Side-chain changes in a minibinder against an Erythrobacteraceae pyrophosphokinase

The starting design was a helical minibinder of 75 residues, set against a patch of strands and loops on 2-amino-4-hydroxy-6-hydroxymethyldihydropteridine pyrophosphokinase from Erythrobacteraceae. All structures and binding outcomes described here were computed, and none came from an assay.

Target sequence: MTFECSSLPHRYLLALGSNRRLARIGGPRAVLDRAMKYLDLNGLALVSASRIHDTAPIGPSQRRYANAAALVASALKPEGMLERIRRIEKDFNRLRRGQRWRERTLDLDIVLWNGGIFASEDLLIPHPAFRERSFVLTPASEVARDWRDPVTGFTIAQLLARLTKPAPALR

Starting design: MLSEEEKRALYREAFFALIDSLVKVKRIRNELEESGGGSPELLRRLREAEDEILKAFKPFMDPEYQEHFFSVENQ

The predicted pose of the binder on its target:
Amino acid sequence: MTFECSSLPHRYLLALGSNRRLARIGGPRAVLDRAMKYLDLNGLALVSASRIHDTAPIGPSQRRYANAAALVASALKPEGMLERIRRIEKDFNRLRRGQRWRERTLDLDIVLWNGGIFASEDLLIPHPAFRERSFVLTPASEVARDWRDPVTGFTIAQLLARLTKPAPALR
Amino acid sequence: MLSEEEKRALYREAFFALIDSLVKVKRIRNELEESGGGSPELLRRLREAEDEILKAFKPFMDPEYQEHFFSVENQ
């Protein structure tokens, strides 16, 4: 493992999300549990995985959302990684069956790459919206707390703190 | 004249402006195509704008620029 990891020069912080139920798997949390195992089985060496963060419905809504983050090692450059995660998403879409299935059951995004900034027609790294998304930053802080955003220089922990900073209290 | 911190701030601002522009142009072009509301000339010009914005990212992807202005060591 260690020797093989040194031959995998790229590290990617991935964001995982699900808000759909798969009949044979269960709700969004179960979907993400399966997705984490699927990453590893598909040649993305899983370095670390966050807990799965679940948002309980406040009202009568049955739509739940689950989010997680994973740090993976790979020999794939950014465009190859994009192609791989798109294939994984497609495989989960093919697992849809039954009346309660929706069009999309798993979302995978590349948030950060240890190689820095990447831009192409189909891929932007860092992900353009991640800095405003607590549902990305919270699980990411569990696996890549000290990773820095190459654009701002802030760590994941710092970005999360900036996003959730309370208003100054009157004294 | 500019401090290193001020230069980094301008580079960050430029990067965000390019990202924001690209994301908006792509969204608008996709909506026009899906609705059938975009003229072929408009859609072509929007695609050309996307290409120019993508070219503008090239300096940010230069390893020396990344090391100097965006240096991070993520493991």

Residues numbered above 100 belong to the target, and the others named here belong to the binder. On helix 1, R12, F15 and F16 gathered around the target's V151, while I19 and L22 met L124, V23 met P128, and K26 hydrogen-bonded to the backbone of E121. Helix 2 laid L54, F57 and M61 along the stretch from I117 to E121. Q66 on helix 3 bonded to the backbone of I117, and the tail loop, carrying F70, V72 and N74, reached W147, R148 and P150. Each trial was made on the best design so far, called the template, and compared with it.

Trial 1 made the mutation F15→Y on helix 1, where the phenylalanine lay against the target's I117 and V151. Once the tyrosine was in place, the binder was predicted to hold the target far more tightly, and this variant became the template. The new ring kept both partners, while Q66 lost its contact and hydrogen bond with I117. These contacts did not explain the gain, although the hydroxyl may have suited a partly polar edge of the site.

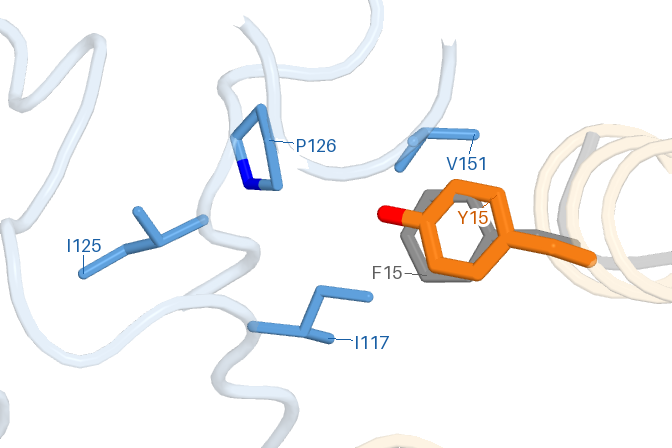
F15→Y beside I117, I125, P126 and V151, with the old side chain in gray, the new one in orange and the target's residues in blue. The close-ups each come from a single predicted structure, whose polar contacts are dashed; the text follows the consensus of the predictions, so the two can differ.

Trial 2 combined F16→L + N74→Q. F16 on helix 1 had rested on R131, V151 and T152, and N74 in the tail had touched N114 and W147 and bonded to the backbone of R148. The prediction marked the pair as strongly affinity-reducing, and the template stood. L16 reached only V151, Q74 found no lasting partner, and V72 left P150, though Q66 regained its hold on I117. Thinner coverage of the target's loop around V151 was a plausible cause, but this trial could not divide the loss between the mutations.

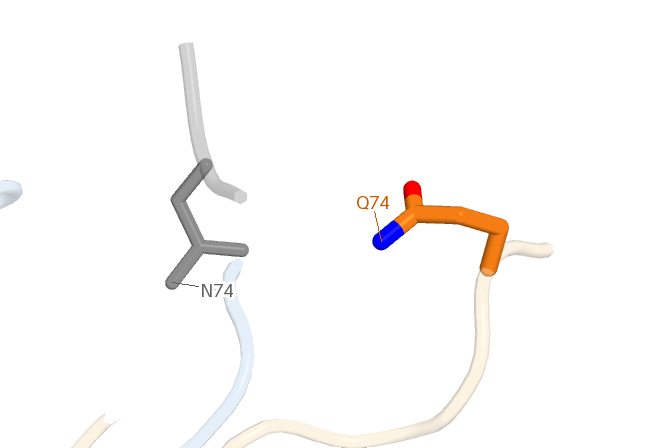
N74→Q, with the old binder overlaid on the new pose and no target residue near enough to draw.

Trial 3 changed the same tail asparagine alone, N74→D, at its site by N114, W147 and R148. In the modelled complex, the variant bound less favorably than the template and was set aside. D74 made no stable contact, and V72 again came off P150. Aspartate has nearly the shape of asparagine but trades a hydrogen-bond donor for a negative charge, and that charge may have been unwelcome here.

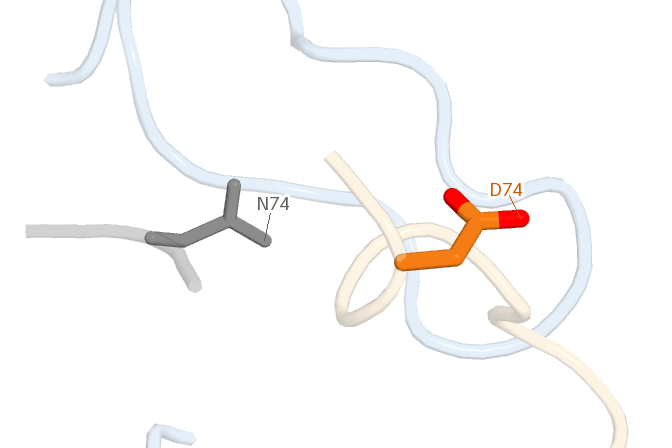
N74→D, with the old binder superimposed on the new pose and no target residue within drawing range.

Trial 4 introduced I19→V on helix 1, where the isoleucine leaned on L124. Modelled with the target, the variant appeared to be a stronger binder, and it became the template, now carrying Y15 and V19. The valine only grazed L124 and P128, and the binder's F69 gained a contact with I117. Removing a methyl group may have let neighboring side chains settle better against the target.

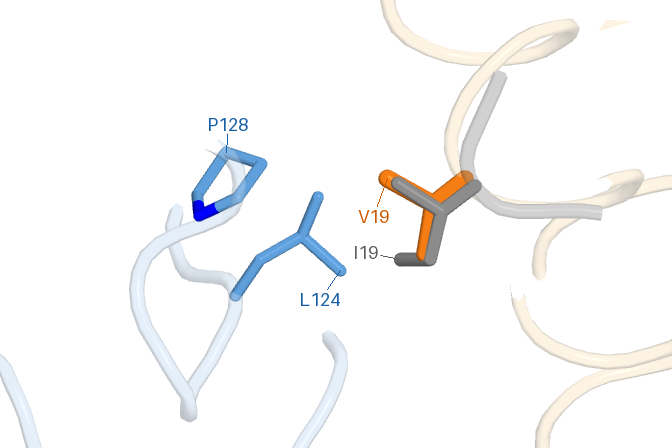
I19→V with the target's L124 and P128.

Trial 5 made F70→Q in the tail, whose ring in this template lay over T152 and G153. The binder bearing it was predicted to engage the target about as tightly as the template, which was retained. Q70 kept G153 and formed a main-chain hydrogen bond with P150. V72 picked up W113, W147 and a backbone bond to R148, as N74 gave up W147 and R148. The tail seemed to have exchanged one arrangement for another of similar worth.

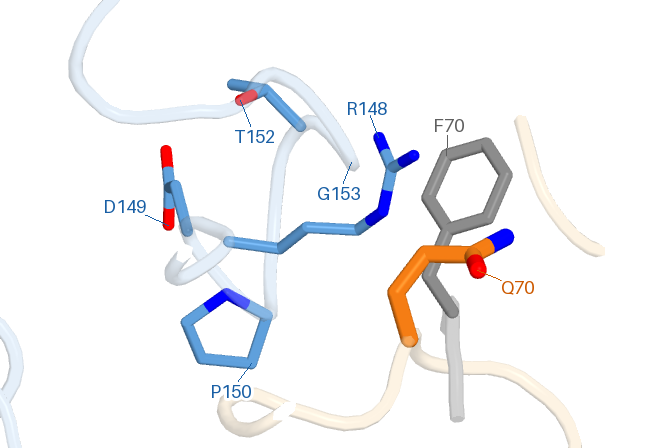
F70→Q with the target's R148, D149, P150, T152 and G153.

Trial 6 took F16→L by itself, replacing the ring that spanned R131, V151 and T152. This mutation tended to worsen computed binding and was not kept. Leucine held only V151. R12, L22 and L54 also lost contacts, while V19 and F70 gained some. Hydrophobic character alone was apparently insufficient at this position, where a broad, flat ring could cover the arginine and the adjacent loop together.

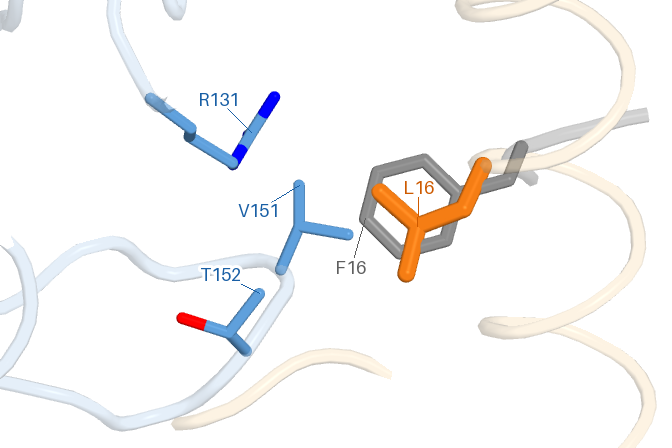
F16→L with the target's R131, V151 and T152.

Trial 7 made M61→V on helix 2, where the methionine lay along I117, F118 and A119. With valine installed, the binder was predicted to bind far more loosely, so M61 stayed. V61 touched the same residues, and F70 shifted from T152 and G153 to I117, which left the size of the loss unexplained. A short side chain branched near the backbone probably filled the space less well, and valine is also less favorable in a helix.

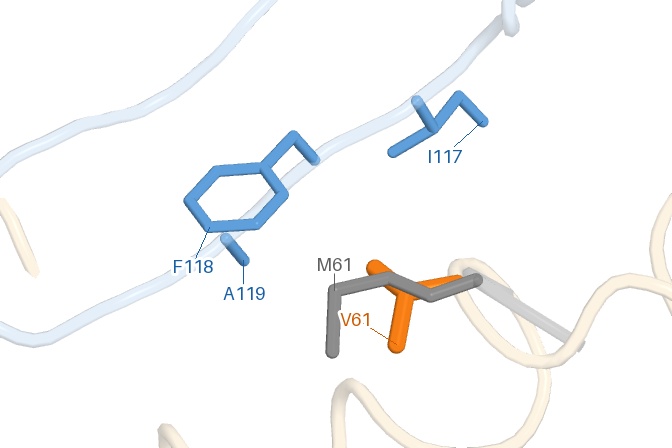
M61→V with the target's I117, F118 and A119.

Trial 8 made F57→Y, one turn earlier on helix 2, where the phenylalanine touched A119 and L124. The computed verdict was sharply affinity-reducing, and the template was unchanged. Tyrosine kept both partners and no other contact changed, so the contacts offered no explanation. One possibility was that the hydroxyl entered a tight, nonpolar space, shedding water without gaining a hydrogen bond. The same substitution had been favored at position 15, showing how much the surroundings mattered.

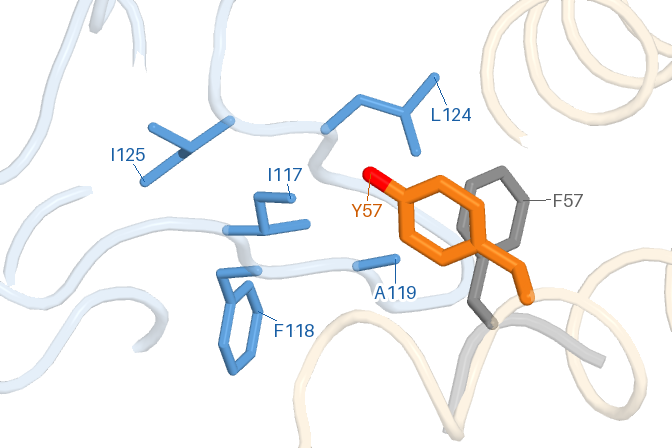
F57→Y with the target's I117, F118, A119, L124 and I125.

Trial 9 made N74→F, replacing the amide that sat by N114 and W147 and bonded to R148. In the predicted complex, the variant bound about as favorably as the template and was not carried forward. F74 had no persistent partner, V72 left P150, and F70 moved onto I117 and V151. The asparagine's contacts thus seemed dispensable, at least in this template, which suggested that their loss was not the whole reason for the aspartate result.

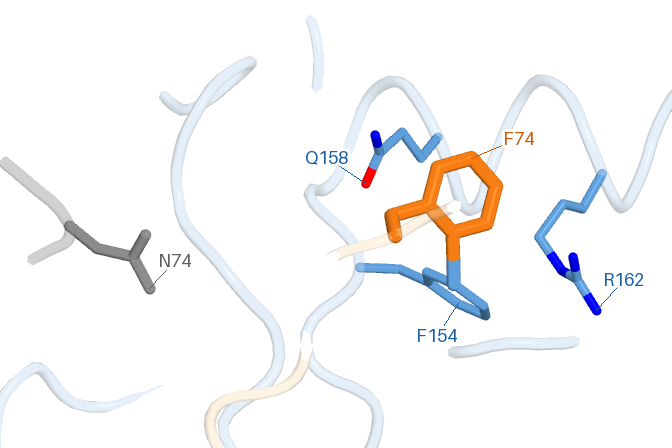
N74→F, with the old binder overlaid on the new pose, near the target's F154, Q158 and R162.

Trial 10 combined L54→P + F60→L on helix 2. L54 had rested against S120 and E121, whereas F60 only brushed I117. The modelled variant appeared to be a much weaker binder and was dropped. Its placement on the target was too uncertain for new contacts to be described. Proline lacks the backbone hydrogen that helical bonding needs and may have distorted the helix, but neither mutation was tried alone.

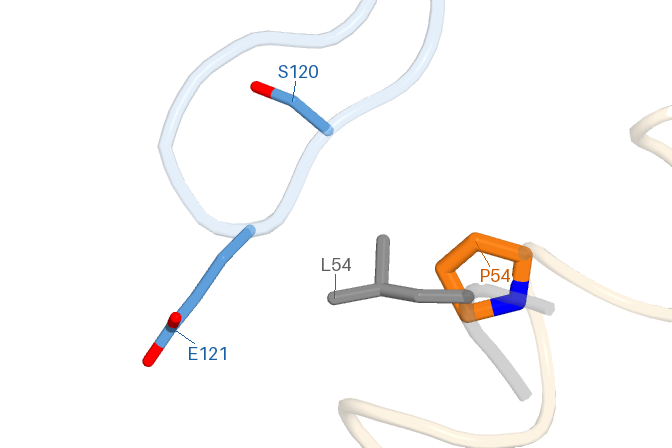
L54→P with the target's S120 and E121.

Trial 11 made M61→S at the methionine covering I117, F118 and A119. The binder bearing serine was expected to engage the target less tightly than the template, and it was not kept. S61 reached only A119. On helix 1, R12 left V151, L22 moved from L124 to P128, and K26 lost its bond to E121. A small polar group presumably left much of the methionine's nonpolar footprint uncovered.

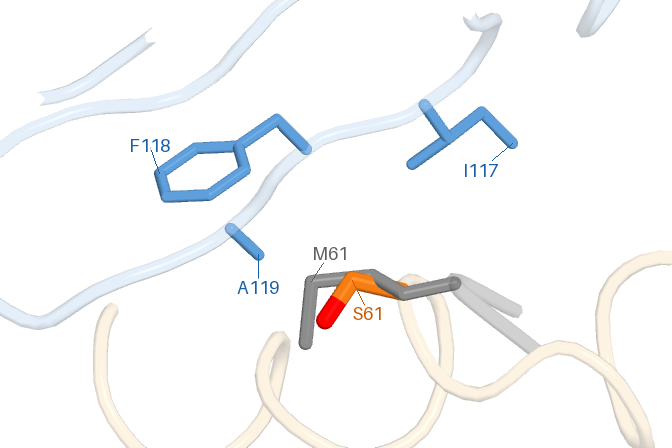
M61→S with the target's I117, F118 and A119.

Trial 12 tried M61→H over the same stretch, I117 to A119. Histidine tended to worsen predicted binding, and the methionine again remained. H61 touched F118 and A119 and hydrogen-bonded to the backbone of A119, but lost I117. The new bond apparently did not repay the replacement of a flexible, nonpolar chain with a rigid, polar ring.

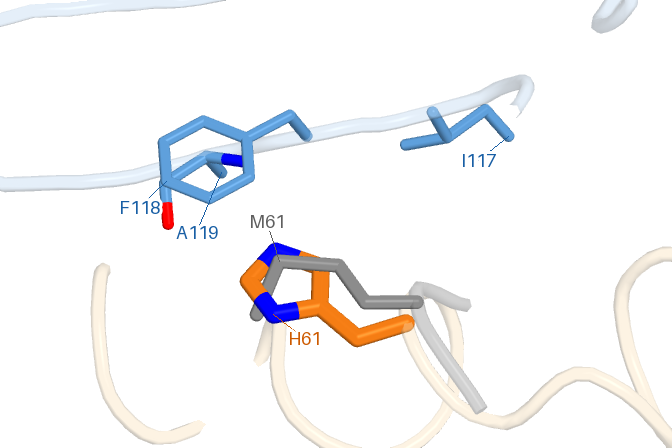
M61→H with the target's I117, F118 and A119.

Trial 13 made Y15→L, replacing the tyrosine that lay against I117 and V151. Once leucine was substituted, the modelled binder held the target more loosely, so Y15 was retained. L15 kept both partners, and in the tail V72 took over W147 and R148 from N74. Phenylalanine, tyrosine and leucine had now all touched the same residues, so the preference for tyrosine probably lay in finer features of its ring and hydroxyl.

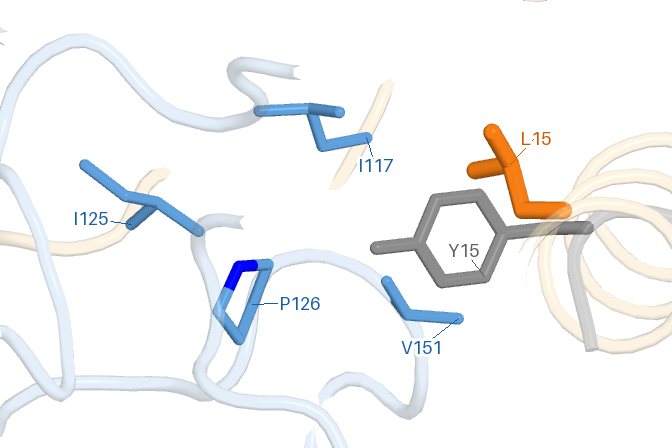
Y15→L with the target's I117, I125, P126 and V151.

Trial 14 reversed a charge on helix 1 with E13→R, where the glutamate had no regular contact with the target. The prediction classed it as affinity-neutral, and the template stood. R13 likewise found no partner, although R12, L54, F69 and F70 adjusted their contacts. The position probably faced solvent, where either charge could be accommodated.

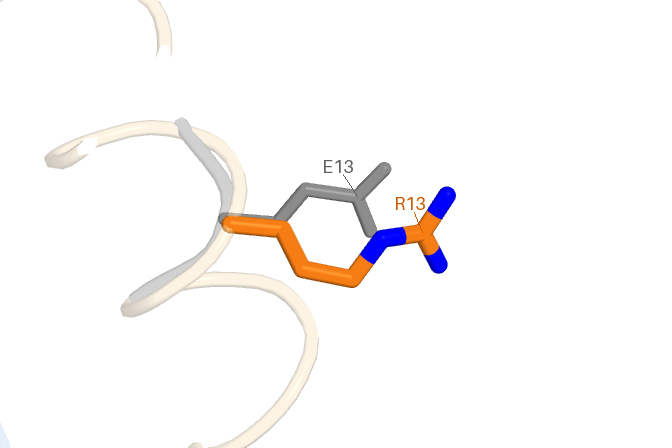
E13→R, with no target residue close enough to be shown.

Trial 15 made F16→Q at the ring that covered R131, V151 and T152. In the computed complex, the variant bound less favorably than the template and was discarded. Q16 only skimmed R131 and V151, and a new bond from R12 to the backbone of P150 did not make up the difference. Together with the leucine result, this suggested that the site favored a large aromatic surface.

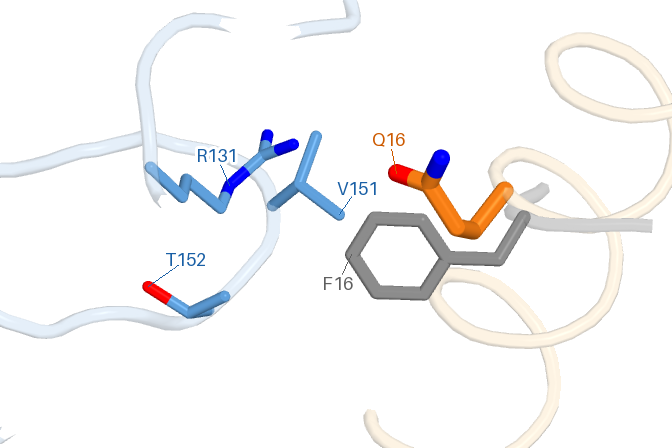
F16→Q with the target's R131, V151 and T152.

Trial 16 combined L22→F + F57→I. L22 on helix 1 had touched L124, and F57 on helix 2 had touched both A119 and L124. Modelled in complex, the variant appeared to be a stronger binder and became the template. F22 covered E121 as well as L124, while I57 kept only A119. L54 also gained A119, and Q66 regained I117. The larger residue on one helix may have complemented the smaller one on the other around L124, but neither mutation could be credited separately.

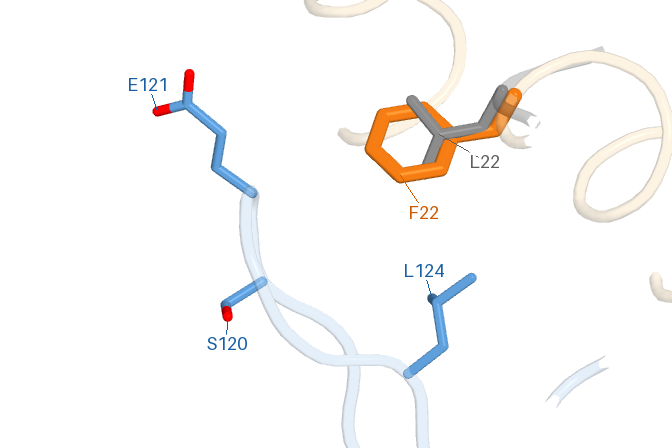
L22→F with the target's S120, E121 and L124.

The best design overall carried F15→Y + I19→V + L22→F + F57→I and was predicted to bind far better than the start. Its interface was modelled with confidence and included a salt bridge from the binder's R47 to the target's E121.

Final design: MLSEEEKRALYREAYFALVDSFVKVKRIRNELEESGGGSPELLRRLREAEDEILKAIKPFMDPEYQEHFFSVENQ

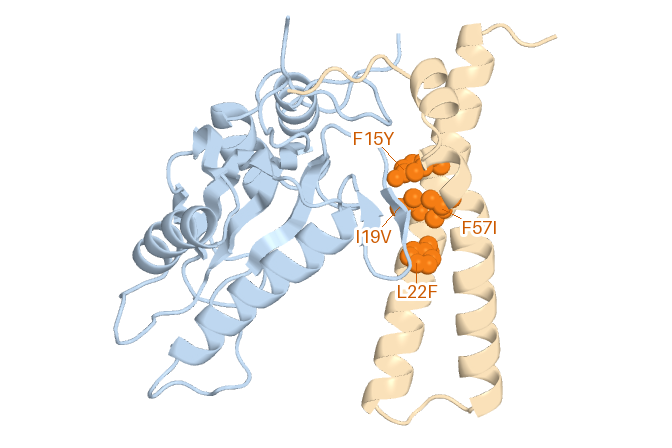
The whole final complex, with the target in pale blue, the binder in pale orange and the side chains that differ from the start as orange spheres.

The predictions favored a binder that covered the target's I117 to L124 stretch and its V151 loop with closely fitted, mostly nonpolar side chains. On helix 1, that meant tyrosine at 15 against I117 and V151, phenylalanine at 16 across R131, V151 and T152, and the smaller valine at 19. On helix 2, it meant a long, flexible methionine at 61 over I117 to A119. Phenylalanine at 22 and isoleucine at 57 were favored as a pair. K26, R47 and Q66 supplied polar contacts but were never varied, while positions 13, 70 and 74 each tolerated a very different side chain without benefit. The predictions disfavored leucine at 15, leucine or glutamine at 16, tyrosine at 57, aspartate at 74, and valine, serine or histidine at 61. They also argued against proline at 54 within helix 2, though it was seen only alongside a second mutation.